Minibinder variants against cellular retinoic acid-binding protein 1

The binder covers a patch of cellular retinoic acid-binding protein 1 made of a helix with exposed aliphatic side chains, a neighbouring loop that carries a phenylalanine, and a short helical turn with the loop that follows it. It is a 64-residue minibinder that lays two helices against this surface. All structures here are computed rather than measured, and every statement about binding is likewise a prediction drawn from a modelled interface.

Target sequence: MVEQDNMDAYLAALDINFALRKIVCLLKPTKEITHDPATGTMKIKTITTFKNFFMDFVIGKEFTEDLGPVDGRTCQTTVSWEGDKLLCVQRGEKQGRGWTHWLEGNKLHLELRVEDVVAKQVFQKE

Starting binder sequence: SAAARAALHARYKFLHKLSQAAIEVAIDLIRNTSSERKRRELEELLRALRALKVEYFRRAMELQ

Here is the predicted structure of the unmutated complex.
């Protein structure tokens, strides 16, 4: 991860305690993304010195996402393509929760959304 | 309701585990910093995290 913006406000909107937010904002995660177009399956692995996070899903198929490691919630989540961008909608207690991943050159962009808060992370291809 | 109580109990249990993981990160940061000012700031944060871990555990026990 080479850039991070507004992550503290995003985590605050998820009701994450100040001390936890300070630690999380110091993390520099790495993304590993695997896509099997034949099956429509995708795996997103987020690697940190703190903890590794995994998402396994079928694009276009709603699933129950356990966000316990993030904020102790579960969501009904759908990931789909919108043009060249991978759009995620996380339906649950918090309104407007979701994210969007997209590529620009050798950079992977991530936009995180909850309510009226938007945060961004940028990762550089190795 | 029983369902709402169970969901809140599970949430505090997860937050307790997250607090412990954050404590471990803070300890590592303290060990690796050469700045006395930064170390003191991290030690204050570590104290807050330890208090938070205890609070999340207590809230979880109250919802059993």
């Amino acid at each position: 991860m080479v850039e991070q913006d507004n992550m503290d406000a995003y985590l605050a909107a998820l009701d994450i305690n100040f001390a936890l937010r300070k630690i999380v904002c110091l993390l520099k995660p790495t993304k590993e993304i695997t896509h099997d177009p034949a099956t429509g399956t995708m795996k997103i692995k987020t690697i940190t010195t703190f903890k590794n996070f995994f998402m396994d899903f079928v694009i276009g198929k709603e699933f129950t996402e356990d966000l316990g490691p993030v904020d102790g919630r579960t969501c009904q989540t759908t990931v789909s393509w919108e043009g060249d961008k991978l759009l995620c909608v996380q339906r649950g207690e918090k309104q407007g929760r979701g994210w969007t991943h997209w590529l620009e050159g050798n950079k992977l962009h991530l936009e995180l959304r909850v309510e009226d808060v938007v945060a961004k992370q940028v990762f550089q291809k190795e | 309701s029983a369902a709402a109580r169970a969901a809140l109990h599970a949430r505090y249990k997860f937050l307790h585990k997250l607090s412990q993981a954050a404590i471990e990160v803070a300890i590592d940061l303290i060990r690796n910093t050469s700045s006395e000012r930064k170390r003191r700031e991290l030690e204050e944060l570590l104290r807050a995290l330890r208090a938070l871990k205890v609070e999340y555990f207590r809230r979880a026990m109250e919802l059993q």

Each variant makes one substitution in the incumbent, meaning the best design so far, and is ranked against it.

Variant 1. A10R replaces an alanine on binder helix 1 that has no steady contact with the target. In this variant, the binder's predicted hold on the target is stronger, and A10R is carried forward. The arginine only grazes target G72, while binder L18 loses its contact with target F50, so the contacts do not explain the gain.

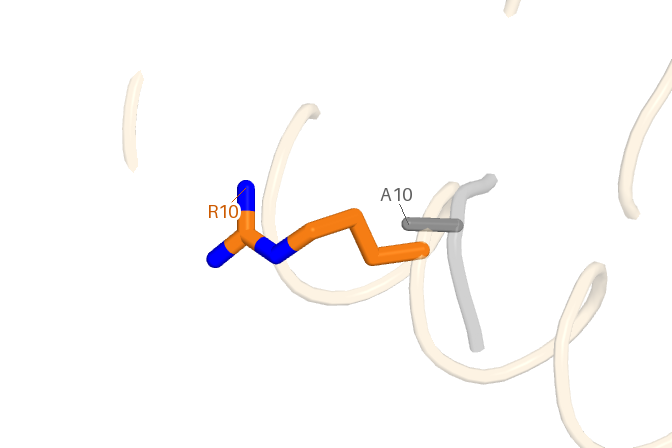
Close-up of A10R, with the old side chain in gray and the new one in orange; target residues are blue in the close-ups, but none is near enough to be drawn here. Throughout, dashed lines are the polar contacts of just the one model drawn; the text goes by what most predictions agree on, which may be fewer bonds.

Variant 2. R11L replaces a helix 1 arginine that hydrogen-bonds to the backbone of target L14 and D71 and rests against G72 and R73, close to the latter's positive charge. The variant is predicted to be a far weaker binder than the incumbent and is dropped. No reliable bound arrangement emerges. A leucine side chain cannot donate hydrogen bonds, and their loss probably outweighs any relief of charge repulsion.

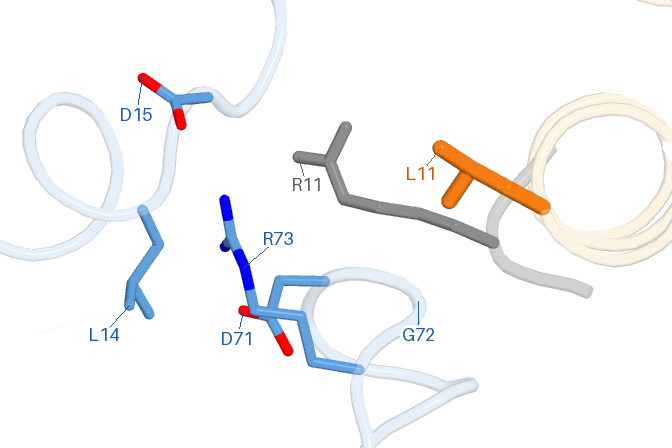
R11L, shown with target L14, D15, D71, G72 and R73.

Variant 3. Y56F removes the hydroxyl from a helix 2 tyrosine that lightly brushes target N17 and L20. The prediction is of a much worse binder, so the tyrosine stays. The variant cannot be placed on the target with confidence, an effect that the tyrosine's faint contacts do not account for.

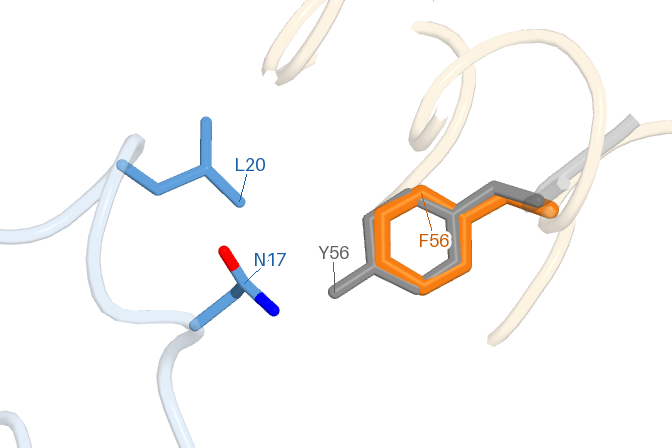
Y56F, shown with target N17 and L20.

Variant 4. L45I changes the branching of a helix 2 leucine that lies against A19, K22 and I23 on the target helix. Predicted binding after L45I is about the same, and the incumbent stands. Isoleucine meets the same residues, which suggests that this spot accepts more than one aliphatic shape.

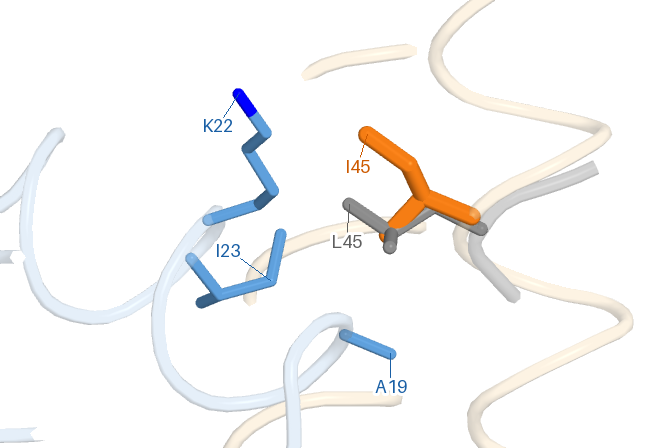
L45I beside target A19, K22 and I23.

Variant 5. R11I puts isoleucine in place of the arginine that bonds to the backbone of target L14 and D71 and lies against G72 and R73. Its computed affinity, set against the incumbent, comes out far behind, and R11 is kept. As with leucine, the complex has no dependable geometry. The two results suggest that this site needs arginine's reach and hydrogen bond donors, which hydrophobic bulk cannot replace.

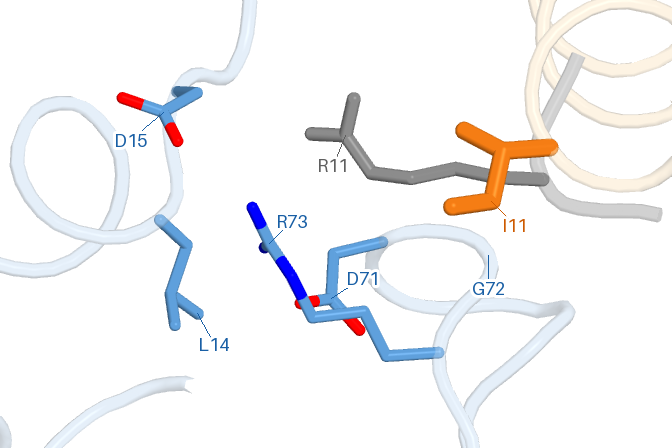
R11I, shown with target L14, D15, D71, G72 and R73.

Variant 6. L45V shortens the binder leucine that touches target A19, K22 and I23. For this variant, binding is expected to persist essentially unchanged, and L45 remains. Valine still reaches those residues, so a smaller aliphatic group seems sufficient. Elsewhere, binder R11 loses its hydrogen bond to target L14 at no evident cost, hinting that this particular bond is dispensable.

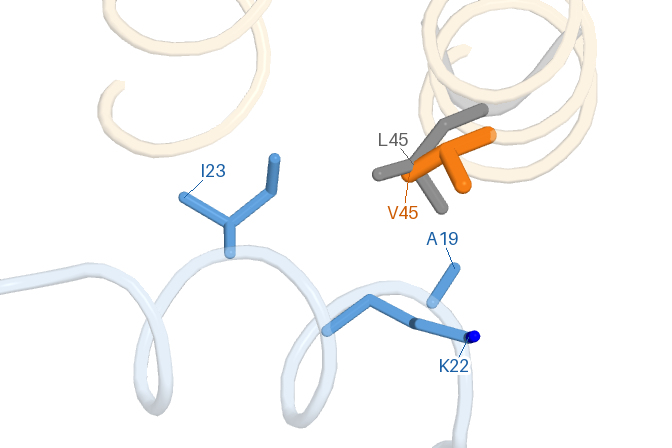
L45V beside target A19, K22 and I23.

Variant 7. A21F adds a phenyl ring to a helix 1 alanine that sits against target F50. The binder's modelled hold on the target is stronger, and A10R/A21F becomes the incumbent. F21 touches target L27 and T49 as well as F50. Binder F14 gains target V70 and binder L18 gains V24 and F50, while binder V25 loses F50 and binder L49 loses I23. The ring probably fills space between the target's helix and loop that alanine leaves open.

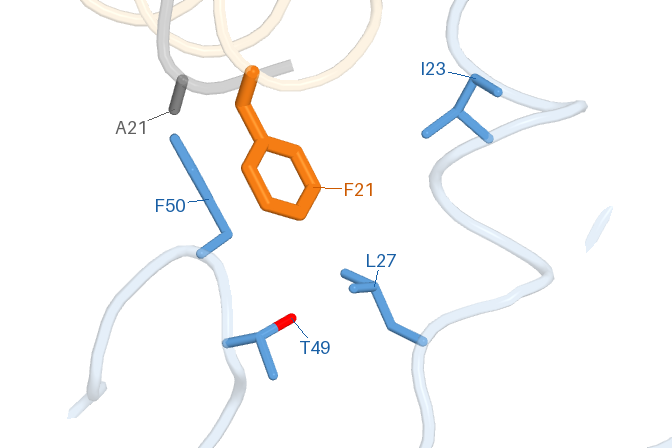
A21F among target I23, L27, T49 and F50.

Variant 8. A22R puts a long, charged side chain on helix 1 where alanine contacts target I23. This variant is predicted to bind far more weakly than the incumbent and is set aside. Its position on the target is uncertain. The likely reason is that a space suited to a methyl group beside an isoleucine can take neither arginine's size nor its charge.

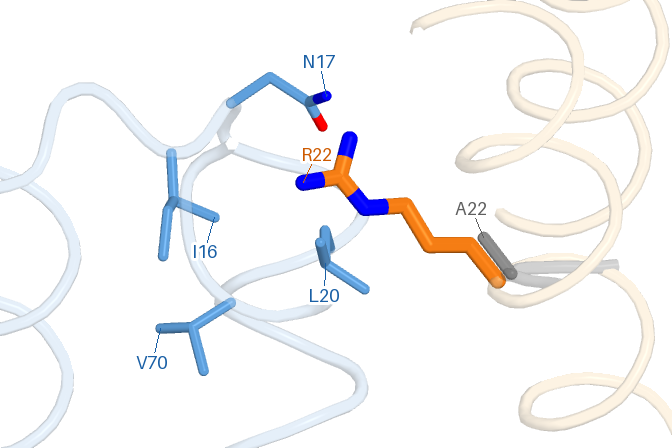
A22R with target I16, N17, L20 and V70, the old binder overlaid on the new pose.

Variant 9. L18F enlarges a helix 1 leucine that nestles against target L20, V24 and F50. The result is a worse predicted binder, and the substitution is not kept. The ring retains target L20 and V24 but trades F50 for I16. Binder F21 exchanges target T49 for K51, binder V25 and D28 pick up target F50, and binder Y56 leaves target L20. The ring may be too bulky to fit without disturbing the surrounding packing.

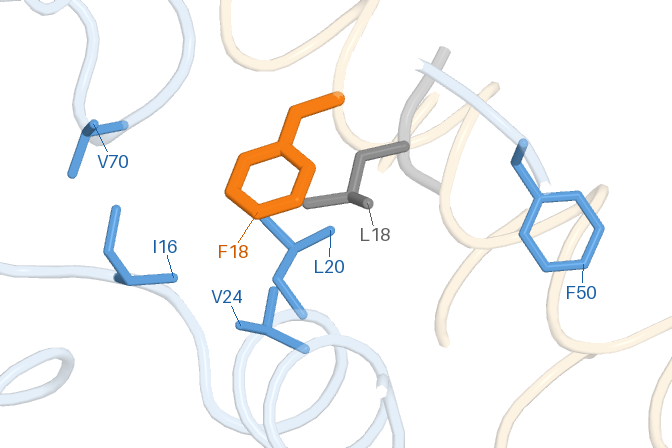
L18F among target I16, L20, V24, F50 and V70.

Variant 10. L18Q gives a polar amide to the same position, where leucine touches target L20, V24 and F50. Computed binding after L18Q is far weaker, so the incumbent is unchanged. The glutamine hydrogen-bonds to the backbone of target P69 and V70, and the binder shifts. Its F21 leaves target L27 and T49 for K51, its R11 loses target G72, and its V25 gains target F50. The new bonds apparently do not repay the lost hydrophobic packing.

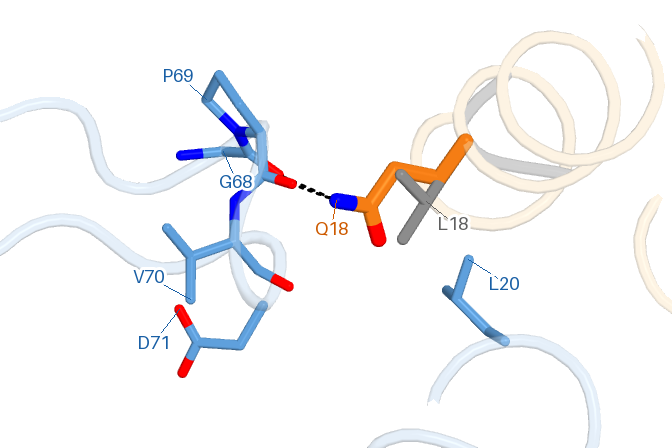
L18Q with target L20, G68, P69, V70 and D71, the old binder overlaid on the new pose.

Variant 11. F14W enlarges a helix 1 aromatic residue that contacts target F50, P69 and V70. The predicted affinity comes out about even with the incumbent's, and the substitution is not adopted. Tryptophan lies along target G68, P69 and G72, and binder L49 regains target I23. The larger ring seems to exchange one set of contacts for another of similar worth.

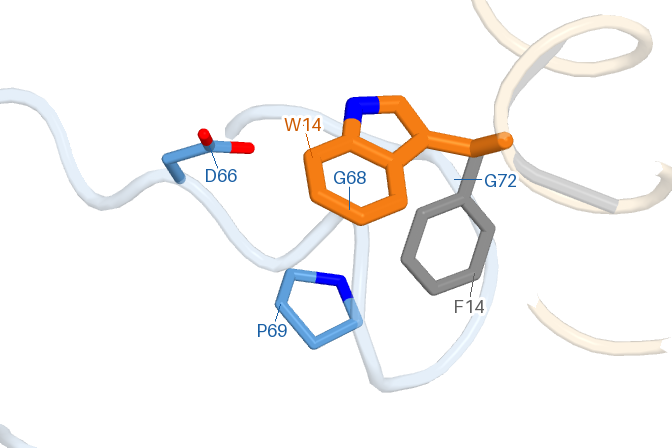
F14W with target D66, G68, P69 and G72, the old binder overlaid on the new pose.

Variant 12. F57H replaces a helix 2 phenylalanine that makes no lasting contact with the target. Modelled binding stays much as it is, and F57 is retained. Histidine does not engage the target either, as would be expected of a position outside the interface.

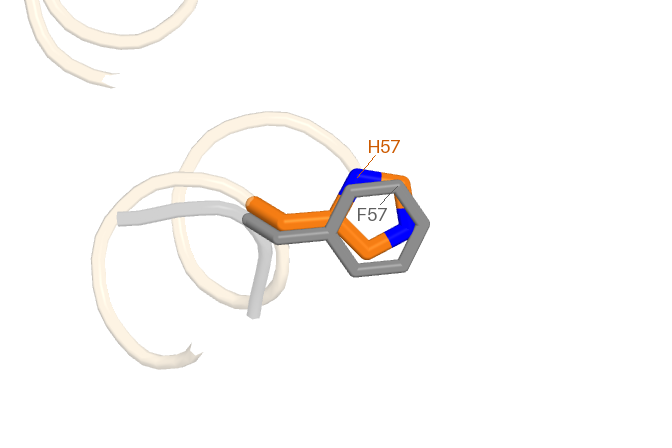
F57H, with no target residue near enough to be drawn.

Variant 13. L45Y places an aromatic side chain where binder leucine meets target A19, K22 and I23. The binder's predicted hold is weaker, and the leucine stays. Tyrosine touches target F18 and K22 but gives up A19 and I23. Since isoleucine and valine both preserve those contacts, the ring is probably too large to settle on the same part of the target helix.

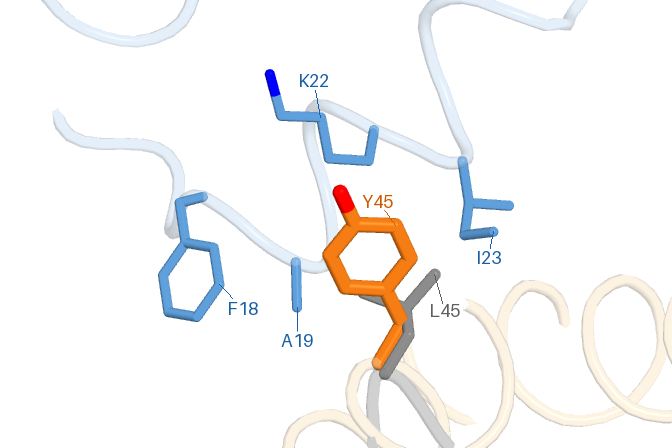
L45Y beside target F18, A19, K22 and I23.

Variant 14. F14Q substitutes glutamine for the binder phenylalanine that touches target F50, P69 and V70. This variant is predicted to be a stronger binder than the incumbent, which now becomes A10R/F14Q/A21F. Q14 rests against target G68 and G72. Further along the helix, binder V25 gains target L27 and F50 and binder D28 gains F50, while binder L18 loses V24 and F50 and binder F21 loses T49. A flexible polar side chain may suit the exposed backbone of the glycines better than either ring, although the gain could also come from the rearranged packing.

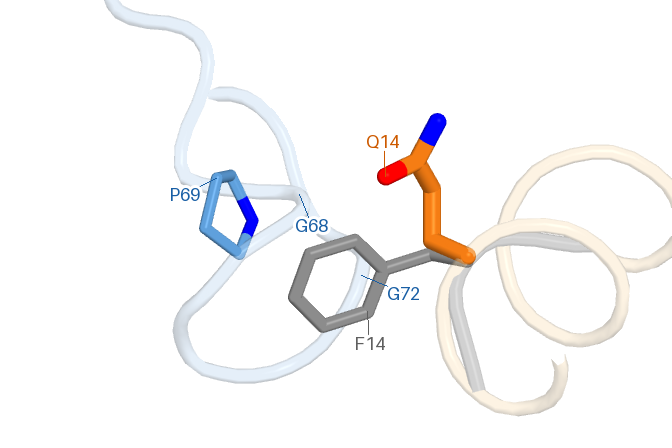
F14Q with target G68, P69 and G72, the old binder overlaid on the new pose.

Variant 15. L49Q replaces a helix 2 leucine that covers target A19, L20 and I23. The prediction marks it as a far worse binder, and it is discarded. No trustworthy placement on the target is found. Glutamine probably brings its amide onto a nonpolar surface without a well-positioned hydrogen bond partner.

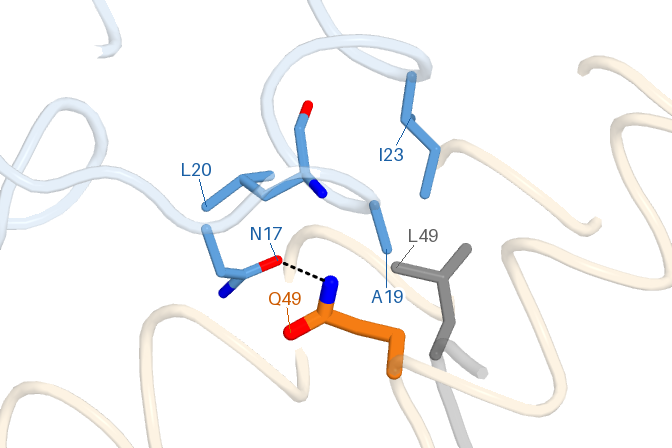
L49Q beside target N17, A19, L20 and I23.

Variant 16. L18I swaps in an isomer of the binder leucine whose contact in the incumbent is target L20. Predicted binding after L18I is about the same, and L18 is kept. Isoleucine holds on to target L20 and adds P69, while binder V25 loses target L27. Together with the phenylalanine and glutamine results, this points to a preference for a medium-sized aliphatic side chain.

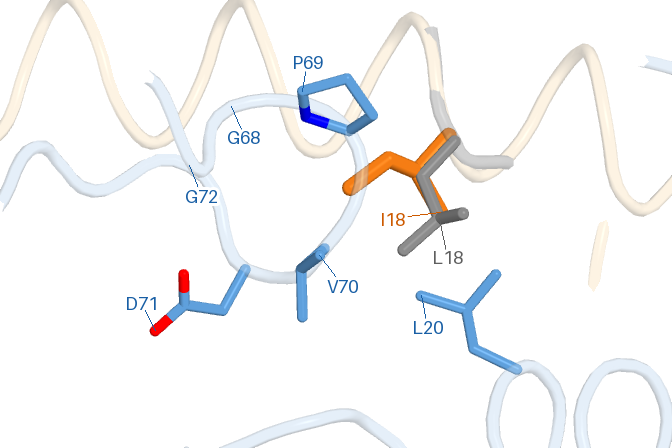
L18I, shown with target L20, G68, P69, V70, D71 and G72.

Variant 17. L49N puts a short amide in place of the binder leucine lying on target A19, L20 and I23. Its computed affinity comes out roughly level with the incumbent's, and the leucine remains. Asparagine touches target A19 and hydrogen-bonds to its backbone. Binder L29, L45 and Y56 gain contacts with target L26, I23 and L20, respectively. These gains may offset the lost leucine packing, with the shorter amide making a bond that glutamine is perhaps too long to form.

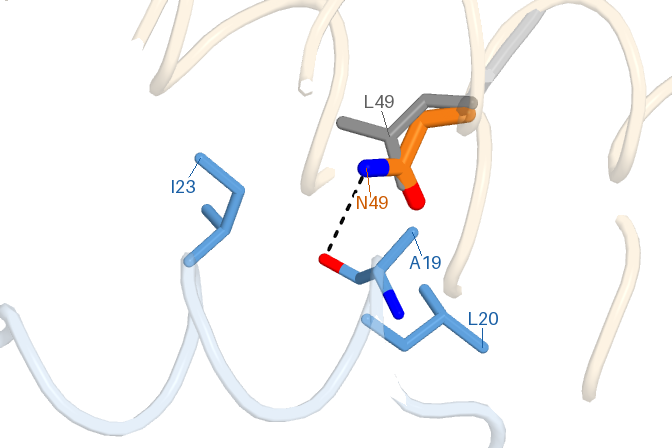
L49N beside target A19, L20 and I23.

The best design overall is A10R/F14Q/A21F. It ranks far above the starting design in predicted binding, and its interface is modelled with confidence.

Final binder sequence: SAAARAALHRRYKQLHKLSQFAIEVAIDLIRNTSSERKRRELEELLRALRALKVEYFRRAMELQ

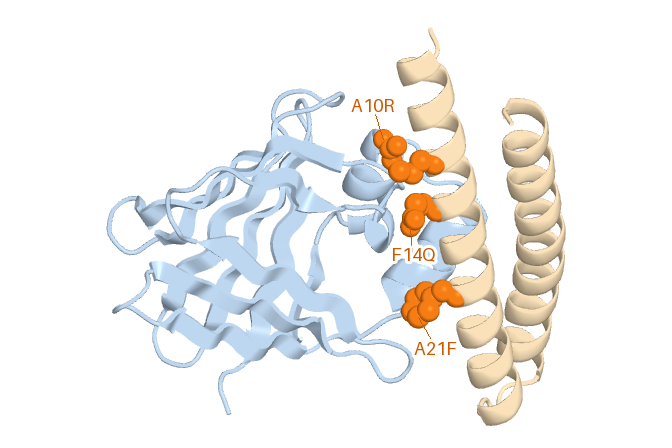
The whole final complex, with the target in pale blue, the binder in pale orange and the side chains of A10R/F14Q/A21F as orange spheres.

On binder helix 1, the predictions favor polar residues facing the target's turn and loop around G68 to R73, followed by hydrophobic ones facing its helix and F50. Position 11 calls for arginine, which bonds to the target backbone despite the nearby like charge. Glutamine is preferred to an aromatic ring at 14, and arginine to alanine at 10, the latter for unclear reasons. Position 18 suits leucine or isoleucine against target L20, position 21 a phenyl ring between target L27 and F50, and position 22 a small alanine against target I23. Binder V25 and D28 add contacts with target F50 but are untested.

On binder helix 2, the predictions favor leucine, isoleucine or valine at 45, leucine or asparagine at 49, and tyrosine at 56. Binder L52, also untested, lies against target N17 and L20. The substitutions to avoid for predicted binding are aliphatic residues at 11, phenylalanine or glutamine at 18, arginine at 22, tyrosine at 45, glutamine at 49 and removal of the hydroxyl at 56.